# Nanobody variants against a Sulfurovum DUF4911 protein

The target is a DUF4911 domain-containing protein from Sulfurovum.

Target sequence: MPLLKEGNTDYLVIEYKGEEYQRFIALMKHLFQTTGIAAYSIYQGRDKERIQVFIQVDRMPLSEAQKRLSMITEKLKSRLPKRWKTLPSTSLPEAYNIVTLPYQKL

Starting nanobody, numbered sequentially along the chain: QVQLQESGGGLVQAGGSLRLSCAASGYTDDIVAMGWYRQAPGKEREFVAAIIFFGITNYADSVKGRFTISRDNAKNTVYLQMNSLKPEDTAVYYCAAIALVGDGLATYWGQGTQVTVSS

Predicted complex (target, then binder):
Amino acid sequence: MPLLKEGNTDYLVIEYKGEEYQRFIALMKHLFQTTGIAAYSIYQGRDKERIQVFIQVDRMPLSEAQKRLSMITEKLKSRLPKRWKTLPSTSLPEAYNIVTLPYQKL
Amino acid sequence: QVQLQESGGGLVQAGGSLRLSCAASGYTDDIVAMGWYRQAPGKEREFVAAIIFFGITNYADSVKGRFTISRDNAKNTVYLQMNSLKPEDTAVYYCAAIALVGDGLATYWGQGTQVTVSS
Repeated sequence: MPLLKEGNTDYLVIEYKGEEYQRFIALMKHLFQTTGIAAYSIYQGRDKERIQVFIQVDRMPLSEAQKRLSMITEKLKSRLPKRWKTLPSTSLPEAYNIVTLPYQKL
Repeated sequence: QVQLQESGGGLVQAGGSLRLSCAASGYTDDIVAMGWYRQAPGKEREFVAAIIFFGITNYADSVKGRFTISRDNAKNTVYLQMNSLKPEDTAVYYCAAIALVGDGLATYWGQGTQVTVSS
């Protein structure tokens, strides 16, 4: 699923892959529950350690989306230092800013 | 570790406005969200508004269109602009901050500030 339309996105996506995936899920749920945010979804891949968090946002350009995602992941990497991916990314061409279809909703 | 100080409460006539402030101090680098809750006498504490520092805001249905949460980007301070106040908005308003602590999240609470809306 492509995330960018004319260089803008309605979603921020955080992907975590690592053995602490249950702790990552708990952190994200705690944050969303405490802040009352409901416009999110959490998915687990075929690899159980791969977790994707989708957050619906007001439409914003790619550069702003990447800035916000970087702020979040920089804080999380100090606590859960495993592989992190975020979408959309300025390091990918627009056609490659795509999300693999979710496997299992959590 | 994180201290929160609310201000801006008081007595106001129905239809009036107030602006609440919450300043965070101490170990603030790991705060990822701040928000407001309120508690009227004899009722449970209820969610009012929150701002996640990567730009997402959320509001309780009862305050949408009347209240606005915002953040001072240079400080760990959030504001709640409360317009078109109703007697039903009378409550103690608590600031909350959510921070990364160790391997998890912790919620810190302020002492609360009284808002009283007279008819």

All structures and outcomes here are computed rather than measured, with each effect reflecting how a structure prediction model scores the interface.

## 1. F54->A

F54->A, in CDR2, scores about the same as the starting design, which remains the parent. The phenyl ring lies against target R68 and I72. Alanine loses I72 but still touches R68 and adds a backbone hydrogen bond to it, while binder F53 picks up target K75. These gains may offset the missing ring.

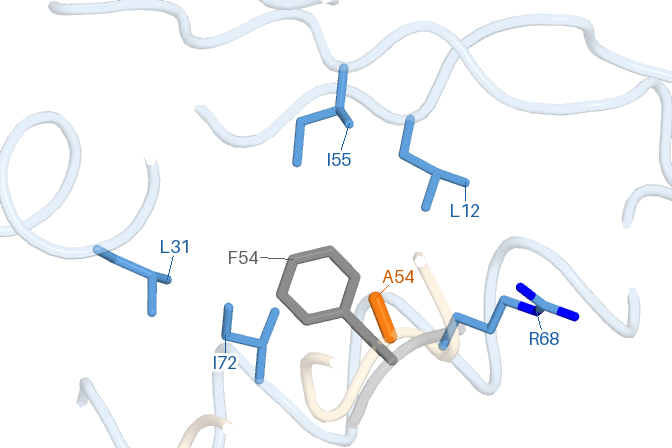
F54->A near target L12, I55, R68 and I72, with the old side chain gray, the new one orange and target residues blue. Here and below, any dashes link polar atoms that lie close in one sampled model; the description keeps to bonds found in a majority of the models.

## 2. I52->L

With I52->L in CDR2, the nanobody is expected to be a much stronger binder, and it becomes the parent. Both isomers nestle against target L31, T35 and I37, so the contacts alone do not explain the gain. Leucine branches farther from the backbone, which may suit this largely nonpolar patch.

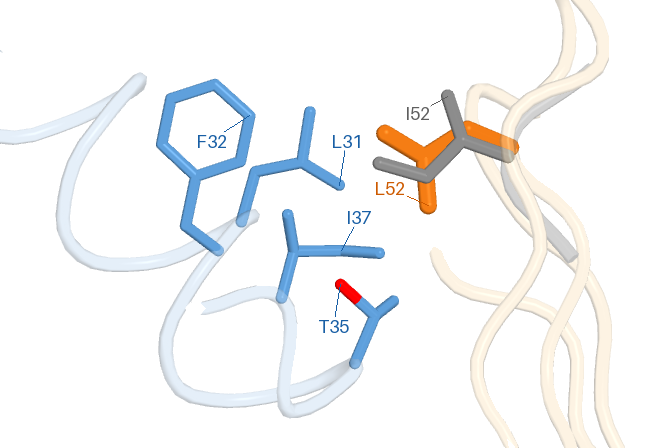
I52->L beside target L31, F32, T35 and I37.

## 3. G102->K

The CDR3 change G102->K is inferior by the score and is dropped. Glycine makes backbone hydrogen bonds to target R23 and R79, and lysine keeps only the first. Binder D103 also stops packing against R23, although binder L100 gains target L76. A long, positive side chain may sit poorly near two arginines.

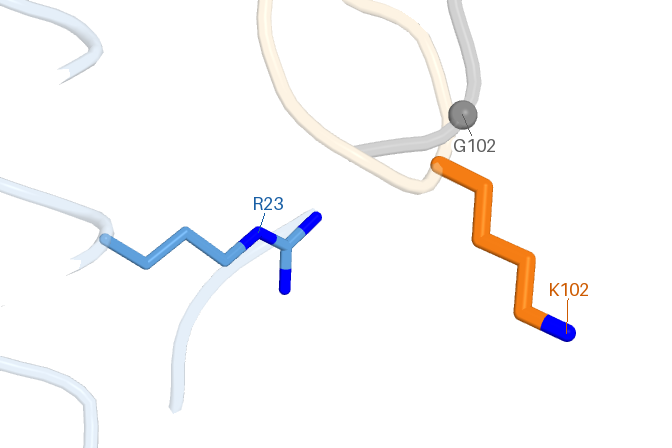
G102->K next to target R23.

## 4. A33->M

A33->M, in CDR1, makes the candidate far less likely to bind, by the model, so the parent stays. Alanine only grazes target L31 and T35. The methionine variant cannot be placed reliably on the target, leaving its contacts unknown, but there may be too little room for it.

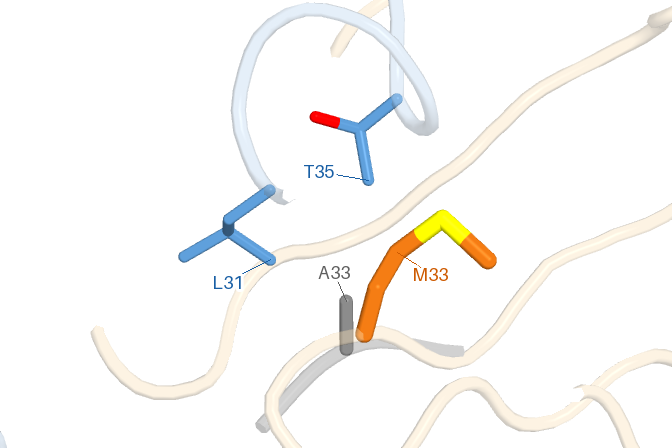
A33->M, with the variant laid onto the parent's pose, near target L31 and T35.

## 5. L105->M

L105->M in CDR3 leaves the score essentially unchanged, and leucine is kept. Either side chain rests on target L27, H30 and L31. This helix face seems to accept both flexible, hydrophobic residues.

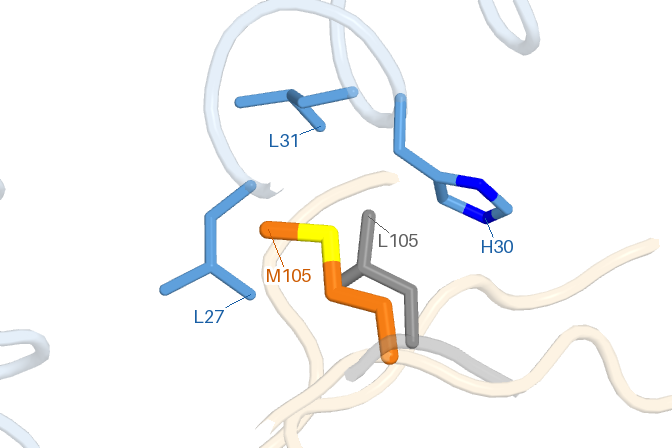
L105->M against target L27, H30 and L31.

## 6. F53->W

F53->W, in CDR2, is superior by the score and is carried forward. Phenylalanine contacts target M71 and K75. Tryptophan keeps both, reaches target L31 and I72, and hydrogen-bonds to the M71 backbone. Binder F54 also gains target L12, and binder L100 gains target L27. The larger ring probably helps by spanning two helices and supplying an NH donor that phenylalanine lacks.

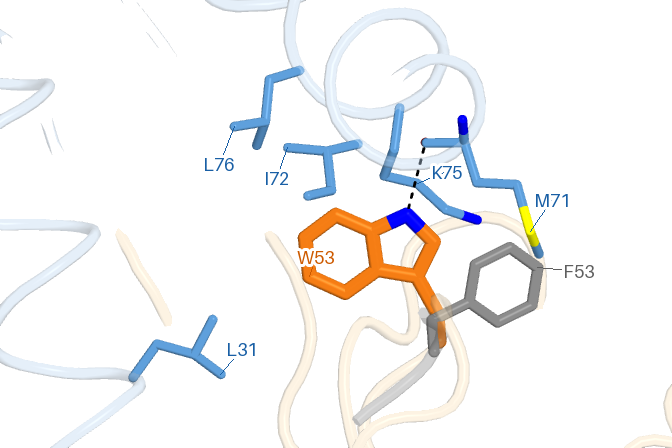
F53->W among target L31, M71, I72, K75 and L76.

## 7. I98->V

By the model, the CDR3 change I98->V leaves binding about as likely as before, and it is not adopted. Isoleucine leans on target T34, whereas the shorter valine just brushes T34 and L31. Close packing here apparently contributes little.

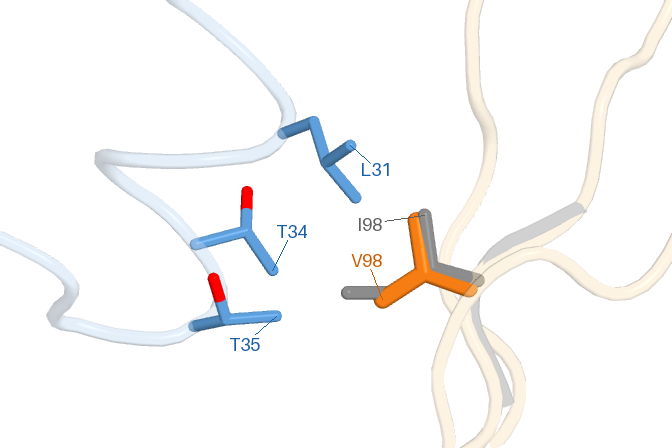
I98->V near target L31, T34 and T35.

## 8. W53->I + I98->Y

Combining W53->I + I98->Y is expected to give a much weaker binder, and neither change is kept. In CDR2, isoleucine retains only target I72, giving up L31, M71, K75 and the hydrogen bond. In CDR3, tyrosine adds target T35 to the T34 contact, while binder N58 loses its packing against target I37. Removing the tryptophan is a plausible cause, but the two effects cannot be separated.

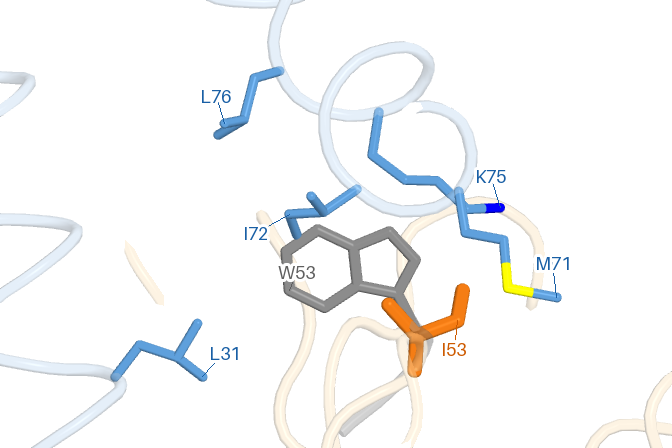
W53->I among target L31, M71, I72, K75 and L76.

## 9. I56->L + T57->I

The CDR2 pair I56->L + T57->I yields a candidate more likely to bind, by the model, and both changes enter the parent. Binder position 56 switches its contact from target V57 to target I37, the hydrophobic residue that binder L52 also touches. Binder position 57 has no consistent contact before or after. It could still influence the loop, so neither change can take sole credit.

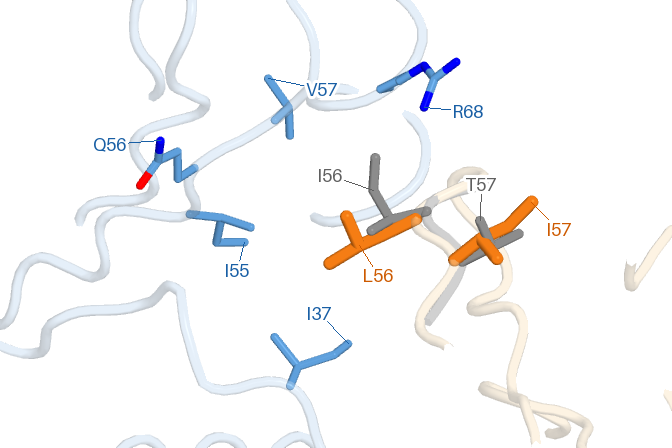
I56->L + T57->I near target I37, I55, Q56, V57 and R68.

## 10. D103->S

D103->S in CDR3 scores level with the parent and is left behind. Aspartate meets target R23 through packing, a backbone hydrogen bond and a salt bridge. Serine still touches and hydrogen-bonds to the arginine, suggesting that the charge pairing is dispensable.

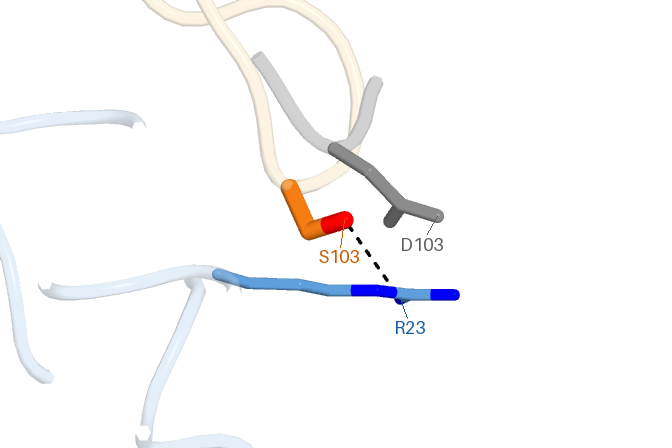
D103->S beside target R23.

## 11. L56->S

A weaker binder is expected from L56->S in CDR2, so leucine stays. Serine gives up target I37 and only skims target V57 and R68, while binder N58 gains packing against target G36. A small polar group is probably a poor substitute for leucine's hydrophobic cover.

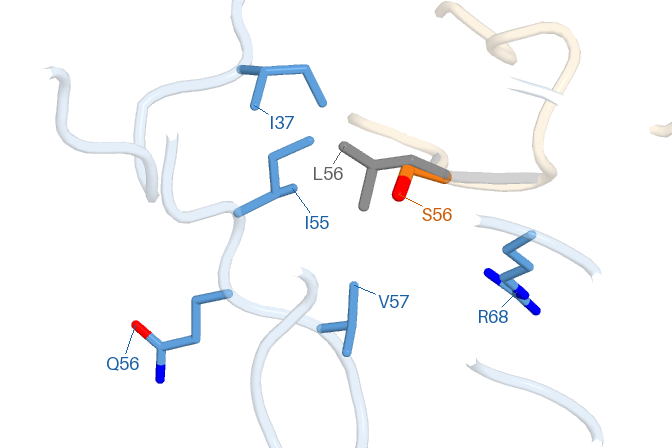
L56->S near target I37, V57 and R68.

## 12. G102->P + L105->Y

G102->P + L105->Y, both in CDR3, is inferior by the score and is set aside. The backbone hydrogen bond at binder position 102 moves from target R79 to R23, and tyrosine holds target L27 and H30 but not L31.

Other contacts shift too. Binder L52 loses target L31, and binder D103 loses its packing and salt bridge with R23, while binder V32, W53 and I98 gain target L31, L76 and H30, respectively. Proline's rigidity, tyrosine's bulk or both could be responsible.

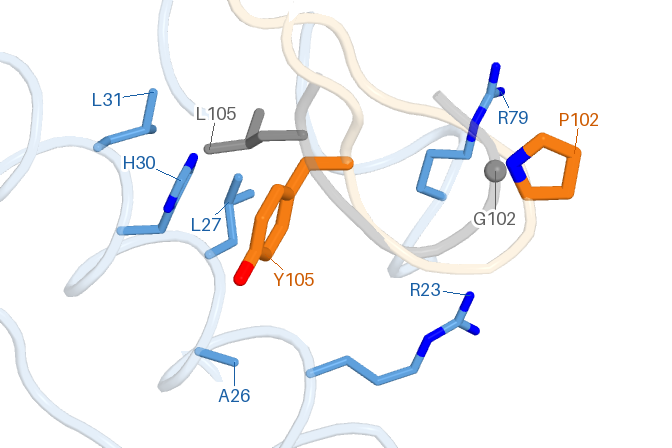
G102->P + L105->Y near target R23, L27, H30, L31 and R79.

## 13. F54->H

The model finds binding far less likely with F54->H in CDR2, and the parent stands. Phenylalanine now sits among target L12, I55, R68 and I72. Histidine leaves all of them and scarcely reaches target M71, and binder W53 loses target L31.

The polar ring may be unwelcome in this mostly hydrophobic site. Since alanine is tolerated in candidate 1, albeit in an earlier parent, losing the phenyl ring may not be the whole explanation.

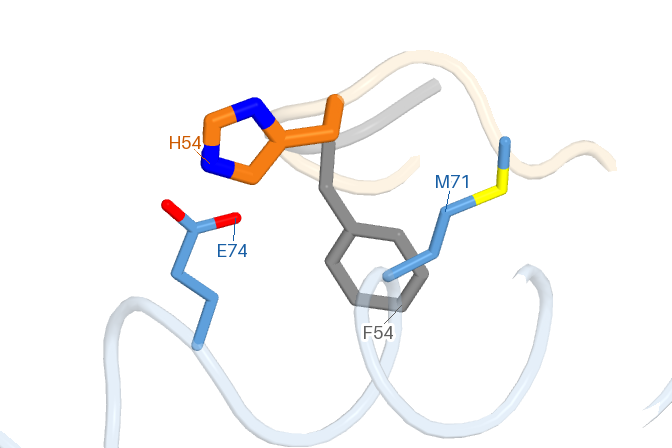
F54->H, with the parent laid onto the new pose, near target M71 and E74.

## 14. V101->E

V101->E, in CDR3, makes no appreciable difference to the score, and valine remains. Both residues have only a glancing contact with target R79. Despite its opposite charge, glutamate forms no predicted salt bridge there.

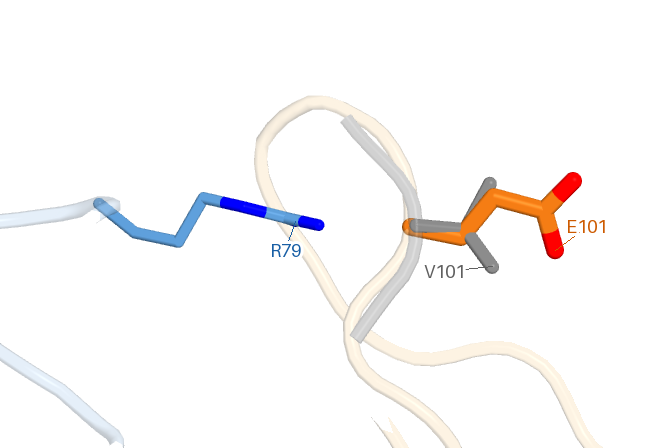
V101->E beside target R79.

## 15. A33->S

A33->S in CDR1 is expected to weaken binding and is discarded. Alanine lightly touches target L31 and T35, while serine grazes only T35. So small a shift explains little, but together with the methionine result it suggests a tight space that favors a small, nonpolar side chain.

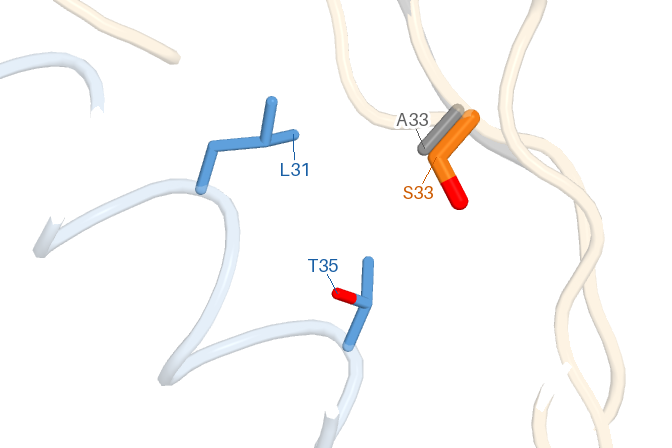
A33->S near target L31 and T35.

## 16. N58->W

By the score, N58->W in CDR2 is far inferior, so asparagine is retained. It hydrogen-bonds to the backbone of target T35 and G36, where a helix gives way to a loop, and rests against target I37. Tryptophan keeps the G36 bond and the I37 contact and adds target A39, but loses the T35 bond. The compact amide probably fits this stretch of backbone better than a bulky ring does.

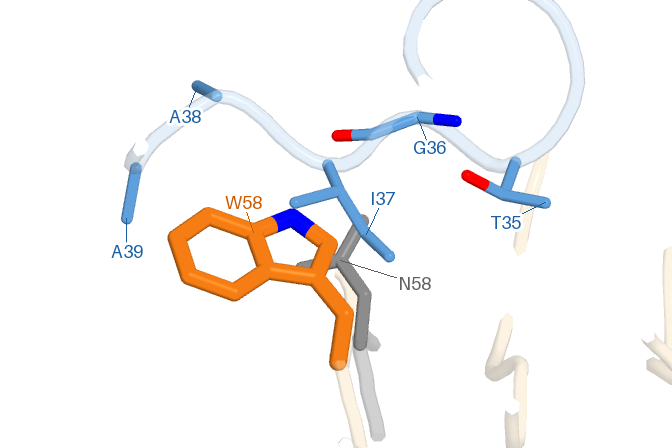
N58->W along target T35, G36, I37, A38 and A39.

## 17. D30->Y

With D30->Y in CDR1, expected binding strength stays about the same, and so the parent is kept. A salt bridge to target R79 is replaced by packing against the same residue. Aromatic rings can pair well with arginine, which may make this an even trade.

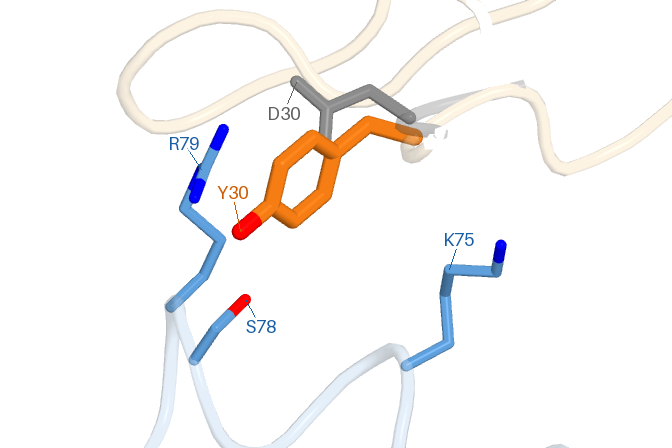
D30->Y near target K75, S78 and R79.

## 18. D103->E

D103->E in CDR3 is about as likely to bind as the parent, by the model, and is not taken up. Glutamate preserves the packing and backbone hydrogen bond with target R23 but loses the salt bridge. As with serine, that loss seems to cost little.

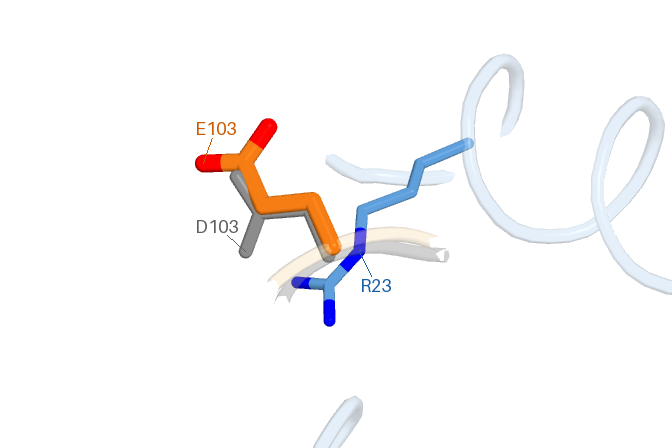
D103->E beside target R23.

## The resulting design

The best design overall is candidate 9, which carries I52->L + F53->W + I56->L + T57->I, all in CDR2. It is far superior to the start by the score, and its interface is predicted with confidence.

Final sequence: QVQLQESGGGLVQAGGSLRLSCAASGYTDDIVAMGWYRQAPGKEREFVAAILWFGLINYADSVKGRFTISRDNAKNTVYLQMNSLKPEDTAVYYCAAIALVGDGLATYWGQGTQVTVSS

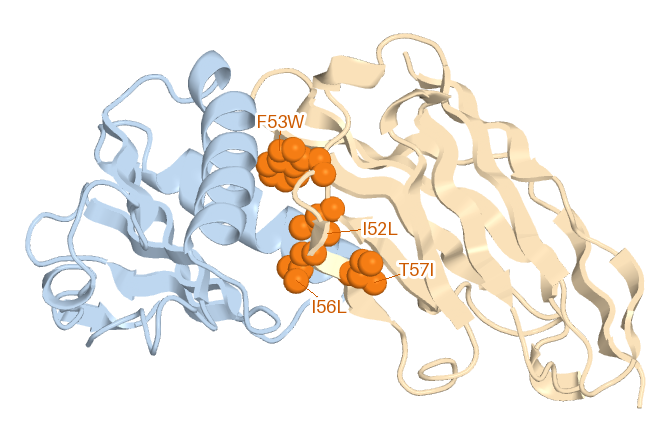
The whole final complex, with the target pale blue, the binder pale orange and side chains that differ from the start as orange spheres.

## What this target wants from a binder

The predictions favor a CDR2 that covers the target's hydrophobic surface with well-fitted side chains. That means leucine at binder position 52 against target L31, T35 and I37, and tryptophan at 53 reaching from target L31 to M71, I72 and K75. Binder F54 suits the site around target L12, I55 and I72, although alanine scores similarly in the starting design. Binder L56, favored together with I57, covers target I37, and binder N58 supplies hydrogen bonds to the neighboring backbone.

Outside CDR2, the model prefers alanine at binder position 33 and glycine at 102, whose backbone bonds to target R79. Leucine or methionine serves at binder position 105. There is also latitude at binder positions 30, 98, 101 and 103, and neither salt bridge appears essential on its own. Framework residues Y37 and F47 meet target T34 and T35, but their importance is untested.

In the binder, the predictions argue against bulk at 33 or 58, serine at 33 or 56, histidine at 54 and lysine at 102. They also disfavor W53->I + I98->Y and G102->P + L105->Y, each judged only as a pair.